User: The target is a cytoplasmic protein from Hyphomicrobiales, possibly a single domain of it, and the binder is a nanobody.

Target sequence: MNRQELERAQSHSVHNRAELETSRRCGCFHCESVFTASAVLHWTDRSRVQGEWTALCPSCGIDSVIGDAAGFGMSPVFLREMKDRWFGSGRA

Starting nanobody: QLQLQESGPGLVKPSETLSLTCTVSGGSISSEYYIWGWIRQPPGKGLEWIGHIDHDGNTFYNPSLENRVTISVDTSKNQFSLKLSSVTAADTAVYYCARLRRFGFLPSGDRSYYRGQGTLVTVSS

Structure prediction before any mutation:
């Protein structure tokens, strides 16, 4: 994936409850787990309307969850490329 | 400028507890925008998430390690720590502490997290 595709994919990890609930599969690009929206127990950004709440991953608790309704398949390759981009090497 | 520095013994005997501290400078550990975590890289393998702790003290642990892992915060020293009990040679790795910024608070084009330099911990007799 190029830089623009990686950034577009990440934009689907916030305010995404409605999109996750229409997805067949959801994936976390921090811990690389795959699950359905019904597995999401915790939501943040709850000052917004419910469809705009942000999922926290049920396994690792990070707001790094994307659903396939965003137009990205929840493949191991996709999740690993996203993990490398957003959580790979880096120092302040 | 933010800095994360791992400290602790580089050699741990099997069955003992691995104990590391991350000292945070250039930023407050108590911020709601950040989650503080530990990751490791065994020799020749990829990065493995160990766990993290948020500003409310909630912990999330890798299920493969959760029975052996404790992460805690000392806000008075601006530090957080890892304890991994009952270690074996499989726990030999480079250990990194990290700050993860929640994506809802991430400025456009910025990184989601920063890691320390890493510290090698060898489990050997």
């Amino acid at each position: 994936m190029n830089r623009q595709e990686l950034e577009r994919a990440q934009s689907h990890s916030v305010h995404n409850r409605a999109e996750l609930e229409t997805s067949r599969r959801c994936g976390c690009f921090h811990c690389e787990s795959v699950f359905t929206a019904s597995a999401v127990l915790h939501w943040t950004d709850r000052s917004r309307v419910q469809g705009e709440w942000t999922a926290l991953c049920p396994s690792c608790g990070i707001d790094s969850v994307i659903g396939d309704a965003a137009g990205f398949g929840m493949s191991p390759v996709f999740l690993r490329e996203m993990k490398d981009r957003w959580f790979g090497s880096g120092r302040a | 400028q933010l800095q994360l520095q791992e400290s602790g013994p580089g050699l741990v005997k099997p069955s003992e507890t691995l104990s590391l501290t991350c000292t945070v400078s250039g930023g407050s550990i108590s911020s709601e925008y950040y989650i503080w975590g530990w990751i490791r890289q065994p020799p020749g393998k990829g990065l493995e998430w160990i766990g993290h702790i948020d500003h409310d003290g909630n912990t999330f642990y890798n299920p493969s390690l959760e029975n052996r892992v404790t992460i805690s915060v000392d806000t008075s020293k601006n530090q957080f720590s890892l304890k991994l009990s009952s270690v074996t040679a499989a726990d030999t790795a480079v250990y990194y502490c990290a700050r993860l910024r929640r994506f809802g608070f991430l400025p456009s084009g910025d990184r989601s997290y920063y890691r320390g330099q890493g510290t090698l911990v060898t489990v050997s007799s």

Where do they meet?

Reply: The site consists mostly of target loops, including Cys60 to Asp63, along with helical residues such as Trp86 and Phe87. All structures and binding effects here come from computation, not experiment. Numbering runs sequentially along each chain, without an antibody scheme.

User: The first step is Ser112Ala, in the nanobody's CDR3. What happens?

Reply: Ser112 only grazes target Trp86. Predicted affinity is higher, so this becomes the parent sequence. Alanine has no lasting contact, but the binder shifts: its Arg102 meets target Asp63 and its Tyr113 meets target Gly90, while its Tyr114 leaves target Arg91. The benefit may be indirect.

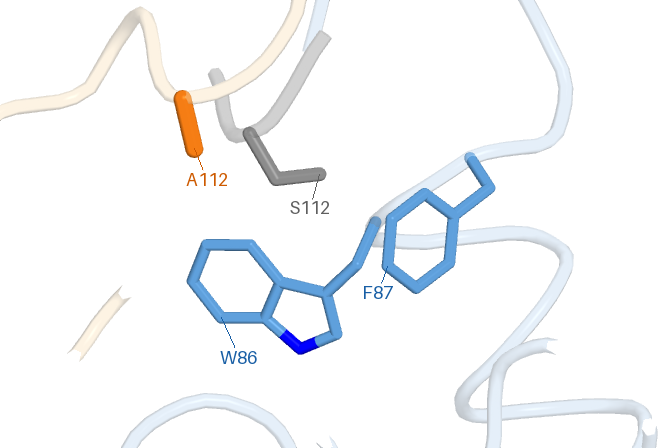
Ser112Ala near target Trp86 and Phe87, with the old side chain gray, the new orange and target residues blue. The close-ups each come from a single predicted structure, whose polar contacts are dashed; the text follows the consensus of the predictions, so the two can differ.

User: What about Asn58Ser in CDR2, with Leu100His and Gly104Ala in CDR3?

Reply: Asn58 has no stable partner, Leu100 rests against target Ile62 and Phe87, and the Gly104 backbone hydrogen-bonds to target Asp63. Predicted affinity is higher, and all three carry forward. His100 keeps leucine's contacts and bonds to Asp63, possibly offsetting the bond Ala104 loses. No single substitution can be credited.

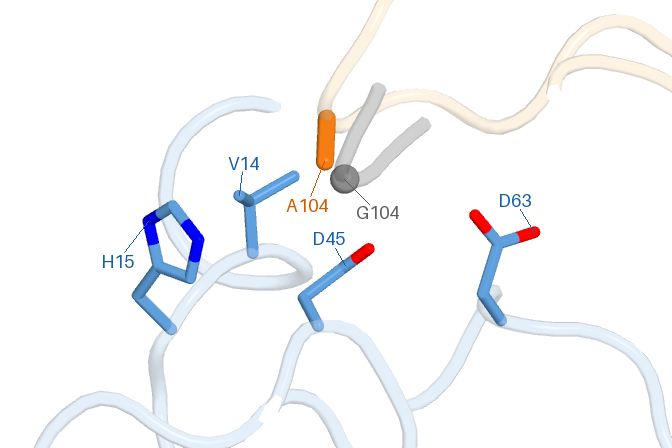
Gly104Ala near target Val14, His15, Asp45 and Asp63.

User: And Asp54Tyr in CDR2, with His100Val?

Reply: Asp54 lacks a steady contact, while His100 touches target Ile62, Asp63 and Phe87. The pair gives higher predicted affinity and joins the parent sequence. Tyr54 lies against target Leu56 and hydrogen-bonds to the Gly61 backbone. Val100 keeps only Ile62, and binder Phe103 and Leu106 gain target Ser64 and Trp86, respectively. These additions may outweigh histidine's lost contacts.

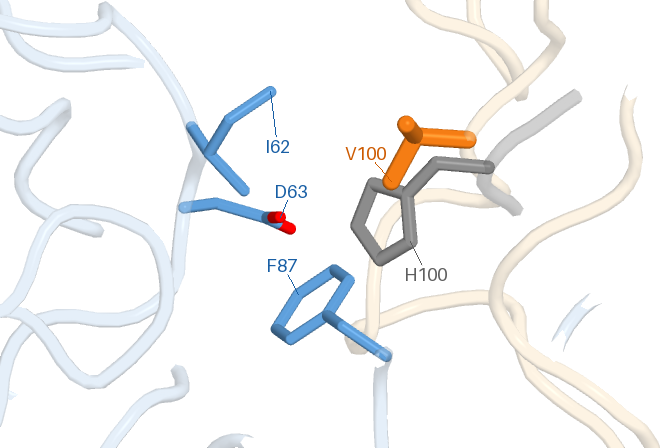
His100Val near target Ile62, Asp63 and Phe87.

User: How do Val100Tyr, Leu106Ser and Ala112Ser fare?

Reply: Val100 contacts target Ile62; Leu106 leans on target Trp86, which Ala112 brushes. Predicted affinity is much lower. Tyr100 adds target Phe87 and Ser112 bonds to the Trp86 backbone, but Ser106 disengages. Lost hydrophobic cover or tyrosine's bulk could be responsible.

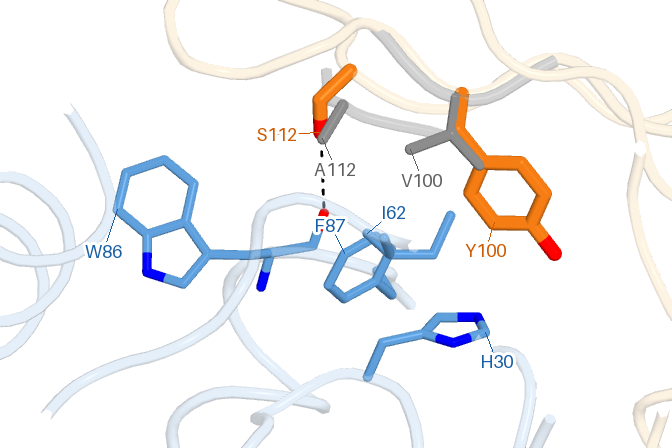
Val100Tyr and Ala112Ser near target His30, Ile62, Trp86 and Phe87.

User: What about Arg102Gln, Phe103Asn and Leu106Ile, all in CDR3?

Reply: Arg102 touches target Thr44 and forms salt bridges with Asp45 and Asp63. Phe103 nestles among target Gln10, Phe29, Asp63, Ser64, Trp86 and Phe87, and Leu106 meets Trp86. This variant has far lower predicted affinity. Asn103 hydrogen-bonds to target Ser13 and Asp63, apparently too little to replace the salt bridges and aromatic packing.

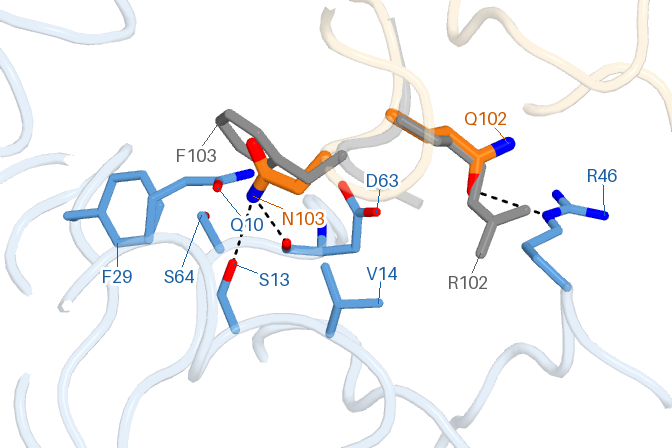
Phe103Asn and Arg102Gln near target Ser13, Val14, Phe29 and Asp63.

User: And Phe60Met in CDR2, with Arg102His and Phe103Leu?

Reply: Phe60 covers target His42, Cys60 and Gly61, Arg102 pairs with the target aspartates, and Phe103 meets the target's aromatic cluster. Predicted affinity is much lower, with no reliable binding arrangement. Removing two rings and a charge plausibly costs several anchors.

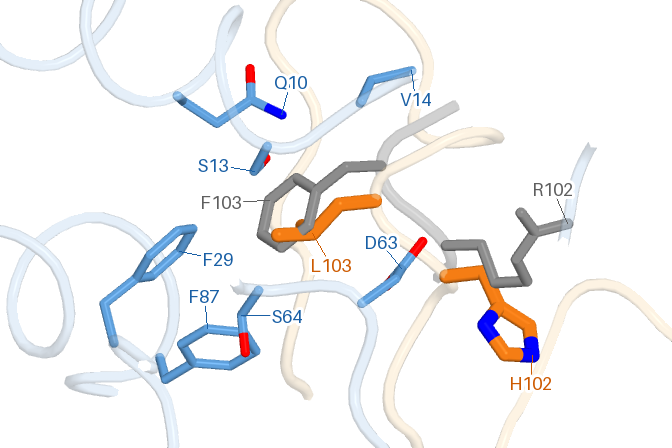
Phe103Leu and Arg102His near target Gln10, Phe29, Asp63 and Phe87.

User: What does Phe60Asn do alone?

Reply: Phe60 spans target His42, Cys60 and Gly61. Without it, predicted affinity is far lower. Asparagine keeps the latter two but loses His42, suggesting that this surface needs a broad, nonpolar side chain.

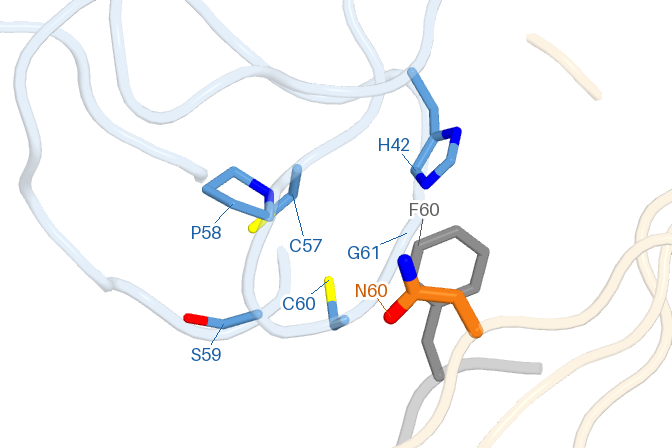
Phe60Asn near target His42, Cys60 and Gly61.

User: How about Ile35Lys in CDR1, with Phe103Thr?

Reply: Ile35 touches target Ile62, and Phe103 occupies the aromatic cluster. Predicted affinity is much lower, and the binder cannot be placed with confidence. A charge beside Ile62 and the missing ring are both plausible causes.

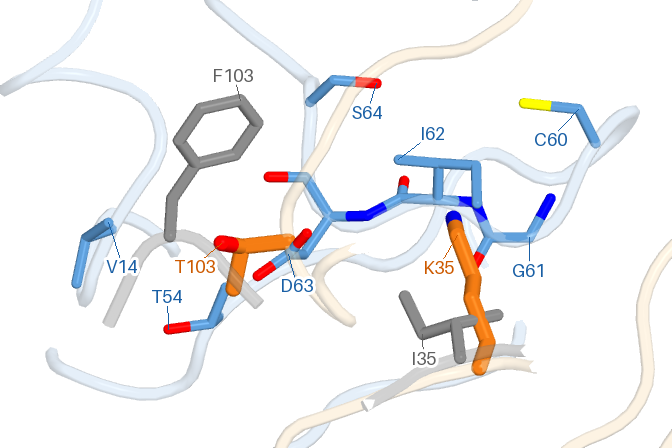
Phe103Thr and Ile35Lys, overlaid on the parent's pose, near target Val14, Ile62 and Asp63.

User: And Tyr54Met with Tyr61Asp, in CDR2?

Reply: Tyr54 engages target Leu56 and Gly61, while binder Tyr61 skims target Ser59. Predicted affinity is lower. Met54 still meets Leu56 but loses the hydrogen bond, which may explain the decline, although Asp61 also brings a charge near Ser59.

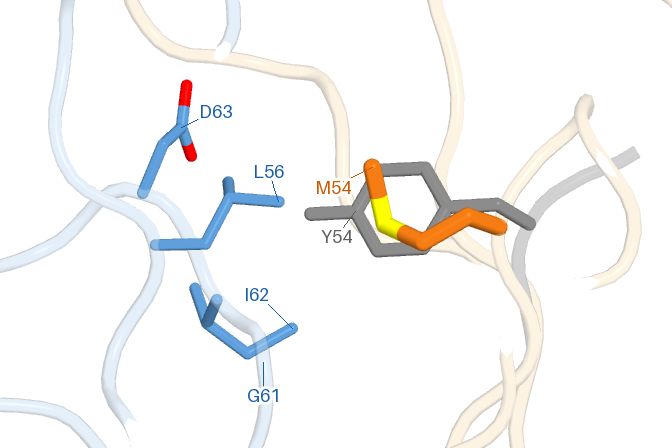
Tyr54Met near target Leu56, Gly61, Ile62 and Asp63.

User: What follows from Tyr54Asp with Arg111Asn in CDR3?

Reply: Tyr54 holds target Leu56 and Gly61, and Arg111 just reaches target Arg91. The result is much lower predicted affinity. Neither replacement makes steady contact, and binder His52, Phe60 and Arg102 each lose an interaction. Tyrosine may help seat neighboring residues.

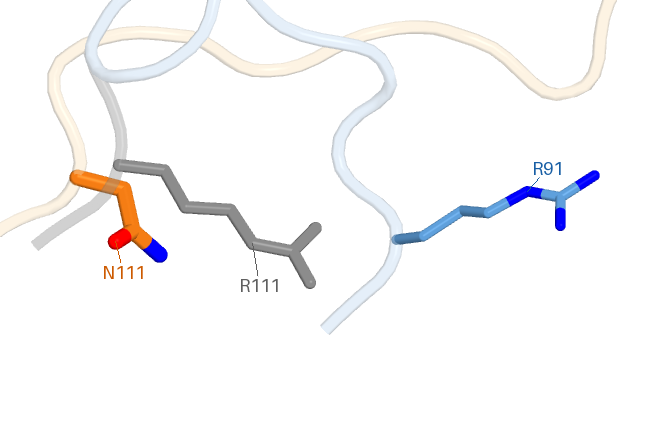
Arg111Asn near target Arg91.

User: And Arg111Thr by itself?

Reply: Arg111 has only that glancing contact with target Arg91. Predicted affinity is lower. Threonine brushes target Arg85 and Trp86, and the binder's framework Trp49 loses target Cys31. These small changes do not clearly explain the result.

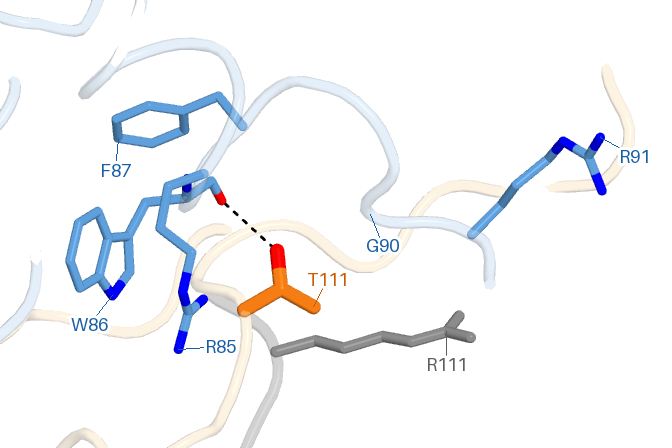
Arg111Thr near target Arg85, Trp86 and Arg91.

User: What about a step combining Ile35His, Phe60Tyr and Arg102Asn?

Reply: Ile35 meets target Ile62, Phe60 reaches target His42, Cys60 and Gly61, and Arg102 bridges the target aspartates. Predicted affinity comes out far lower. His35 retains Ile62, but Tyr60 loses His42 and Asn102 forms no salt bridges. Either loss could contribute.

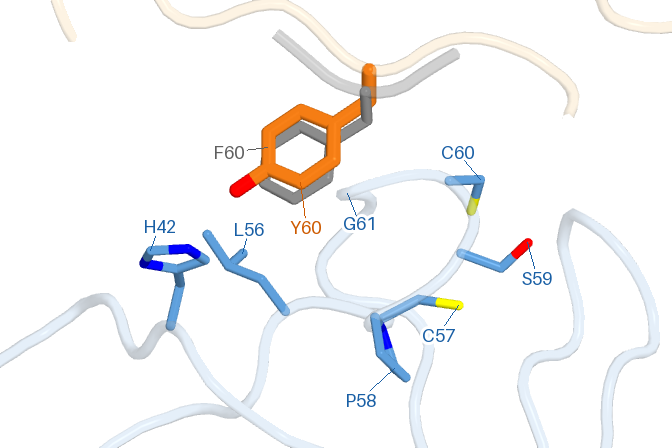
Phe60Tyr near target His42, Leu56, Cys60 and Gly61.

User: How does His52Trp in CDR2 fare?

Reply: His52 touches target Ile62 and hydrogen-bonds to the Cys60 backbone. Predicted affinity is higher, so Trp52 enters the parent sequence. It gives up that bond but spans target His30 and Ile62, while binder Val100 gains target Phe87. Broader packing seems worth more here than the hydrogen bond.

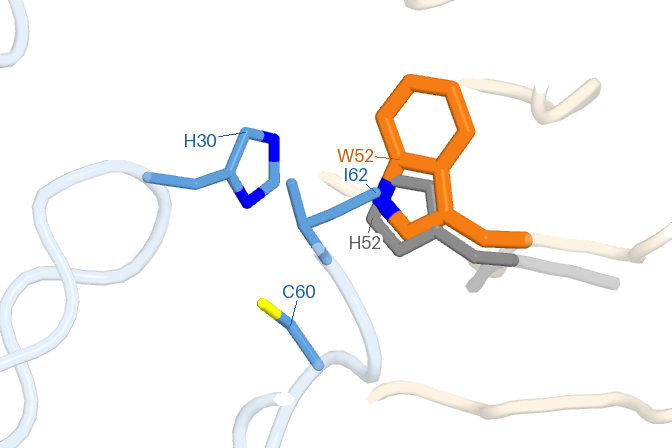
His52Trp near target His30, Cys60 and Ile62.

User: What does Arg102Asn do alone?

Reply: Arg102 contacts target Thr44, Asp45 and Asp63. Replacing it leaves predicted affinity much lower. Asparagine scarcely reaches Asp63, and binder Tyr54 and Phe60 lose contacts, though Ala104 and Phe105 gain some. This acidic patch probably needs arginine's length and charge.

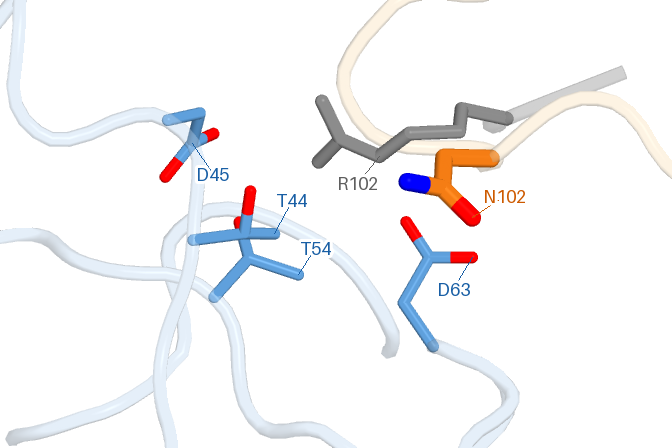
Arg102Asn near target Thr44, Asp45, Thr54 and Asp63.

User: And Trp52Gln, Phe103Leu and Tyr113His?

Reply: Trp52 covers target His30 and Ile62, Phe103 sits in the aromatic cluster, and Tyr113 meets target Phe87 and Gly90. Predicted affinity is far lower. Gln52 bonds to the target Gly61 backbone and Leu103 still touches the cluster, but His113 nearly detaches. The binder shifts, taking its Ile35 and Val100 off Ile62. The larger rings may jointly hold its orientation.

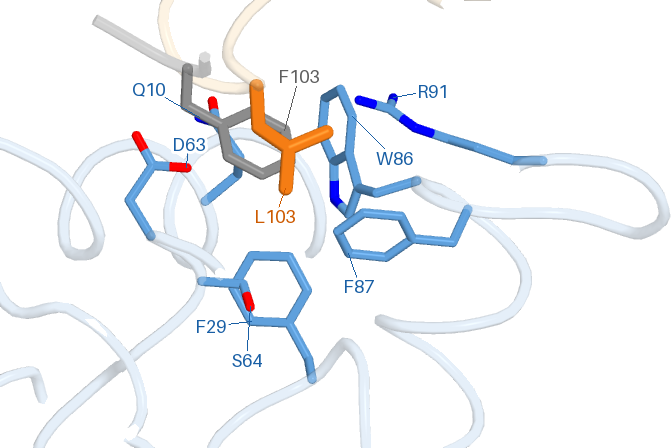
Phe103Leu near target Gln10, Phe29, Trp86 and Phe87.

User: What about Val100Asp?

Reply: Val100 lies against target Ile62 and Phe87. Aspartate gives much lower predicted affinity. It forms a salt bridge with target Arg91, but the binder moves, its Ile35 leaving Ile62 and its Trp49 leaving target His30 and Cys60. The hydrophobic patch probably tolerates a negative charge poorly.

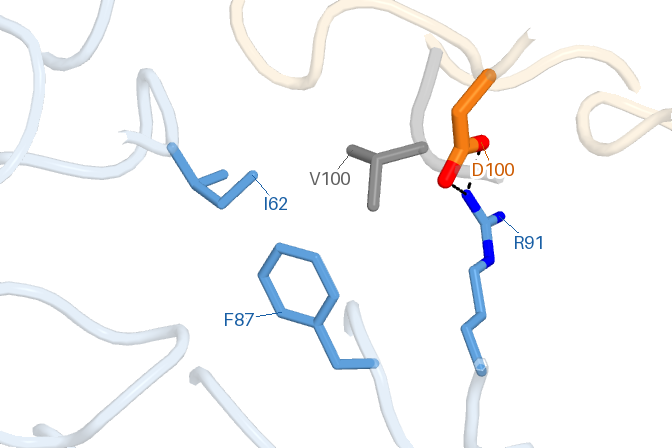
Val100Asp near target Ile62, Phe87 and Arg91.

User: And Ile35Ala with Trp52His?

Reply: Both existing residues touch target Ile62, and Trp52 also reaches target His30. Predicted affinity is much lower. Ala35 hardly reaches Ile62, His52 misses His30, and binder Val100 loses target Phe87. New contacts from binder Arg102 and Ala112 apparently cannot offset the thinner packing.

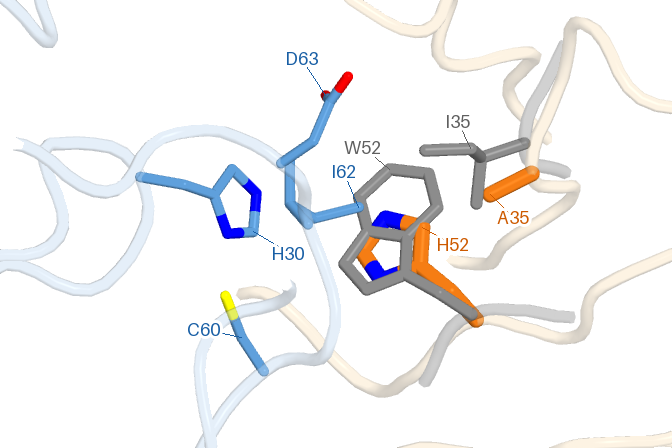
Trp52His and Ile35Ala near target His30, Cys60, Ile62 and Asp63.

User: Which design is best overall?

Reply: It carries His52Trp, Asp54Tyr, Asn58Ser, Leu100Val, Gly104Ala and Ser112Ala. Its predicted affinity is much higher than the starting nanobody's, and its interface is modelled with confidence.

Final sequence: QLQLQESGPGLVKPSETLSLTCTVSGGSISSEYYIWGWIRQPPGKGLEWIGWIYHDGSTFYNPSLENRVTISVDTSKNQFSLKLSSVTAADTAVYYCARVRRFAFLPSGDRAYYRGQGTLVTVSS

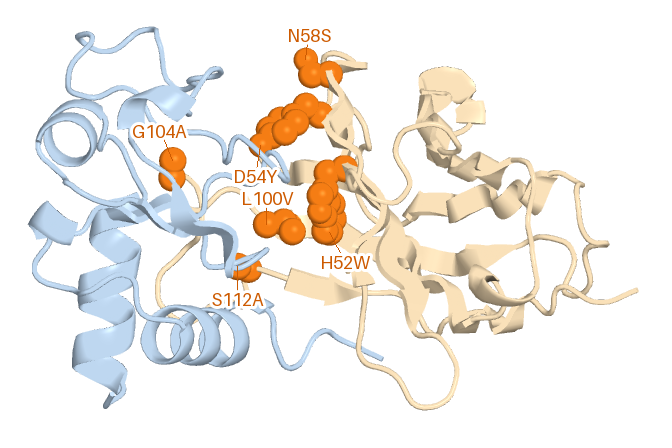
The final complex, with the target pale blue, the binder pale orange and side chains that differ from the start as orange spheres.

User: What does this target want from a binder?

Reply: The predictions favor hydrophobic packing around target Ile62, supplied by binder Ile35, Trp52 and Val100. Beside it, they favor aromatic binder residues: Trp49 and Phe60 against target Cys60, and Tyr54, which can also hydrogen-bond to target Gly61. In CDR3, they favor long, positive Arg102 at the target aspartates and Phe103 in the aromatic cluster, although Phe103 is only ever changed alongside other residues. Binder Arg111, which bonds to target Ser89 in the final model, is also preferred.

They disfavor a negative charge at binder position 100, small polar residues at 60 or 102, and combinations that shrink the hydrophobic anchors, even when a new polar contact appears.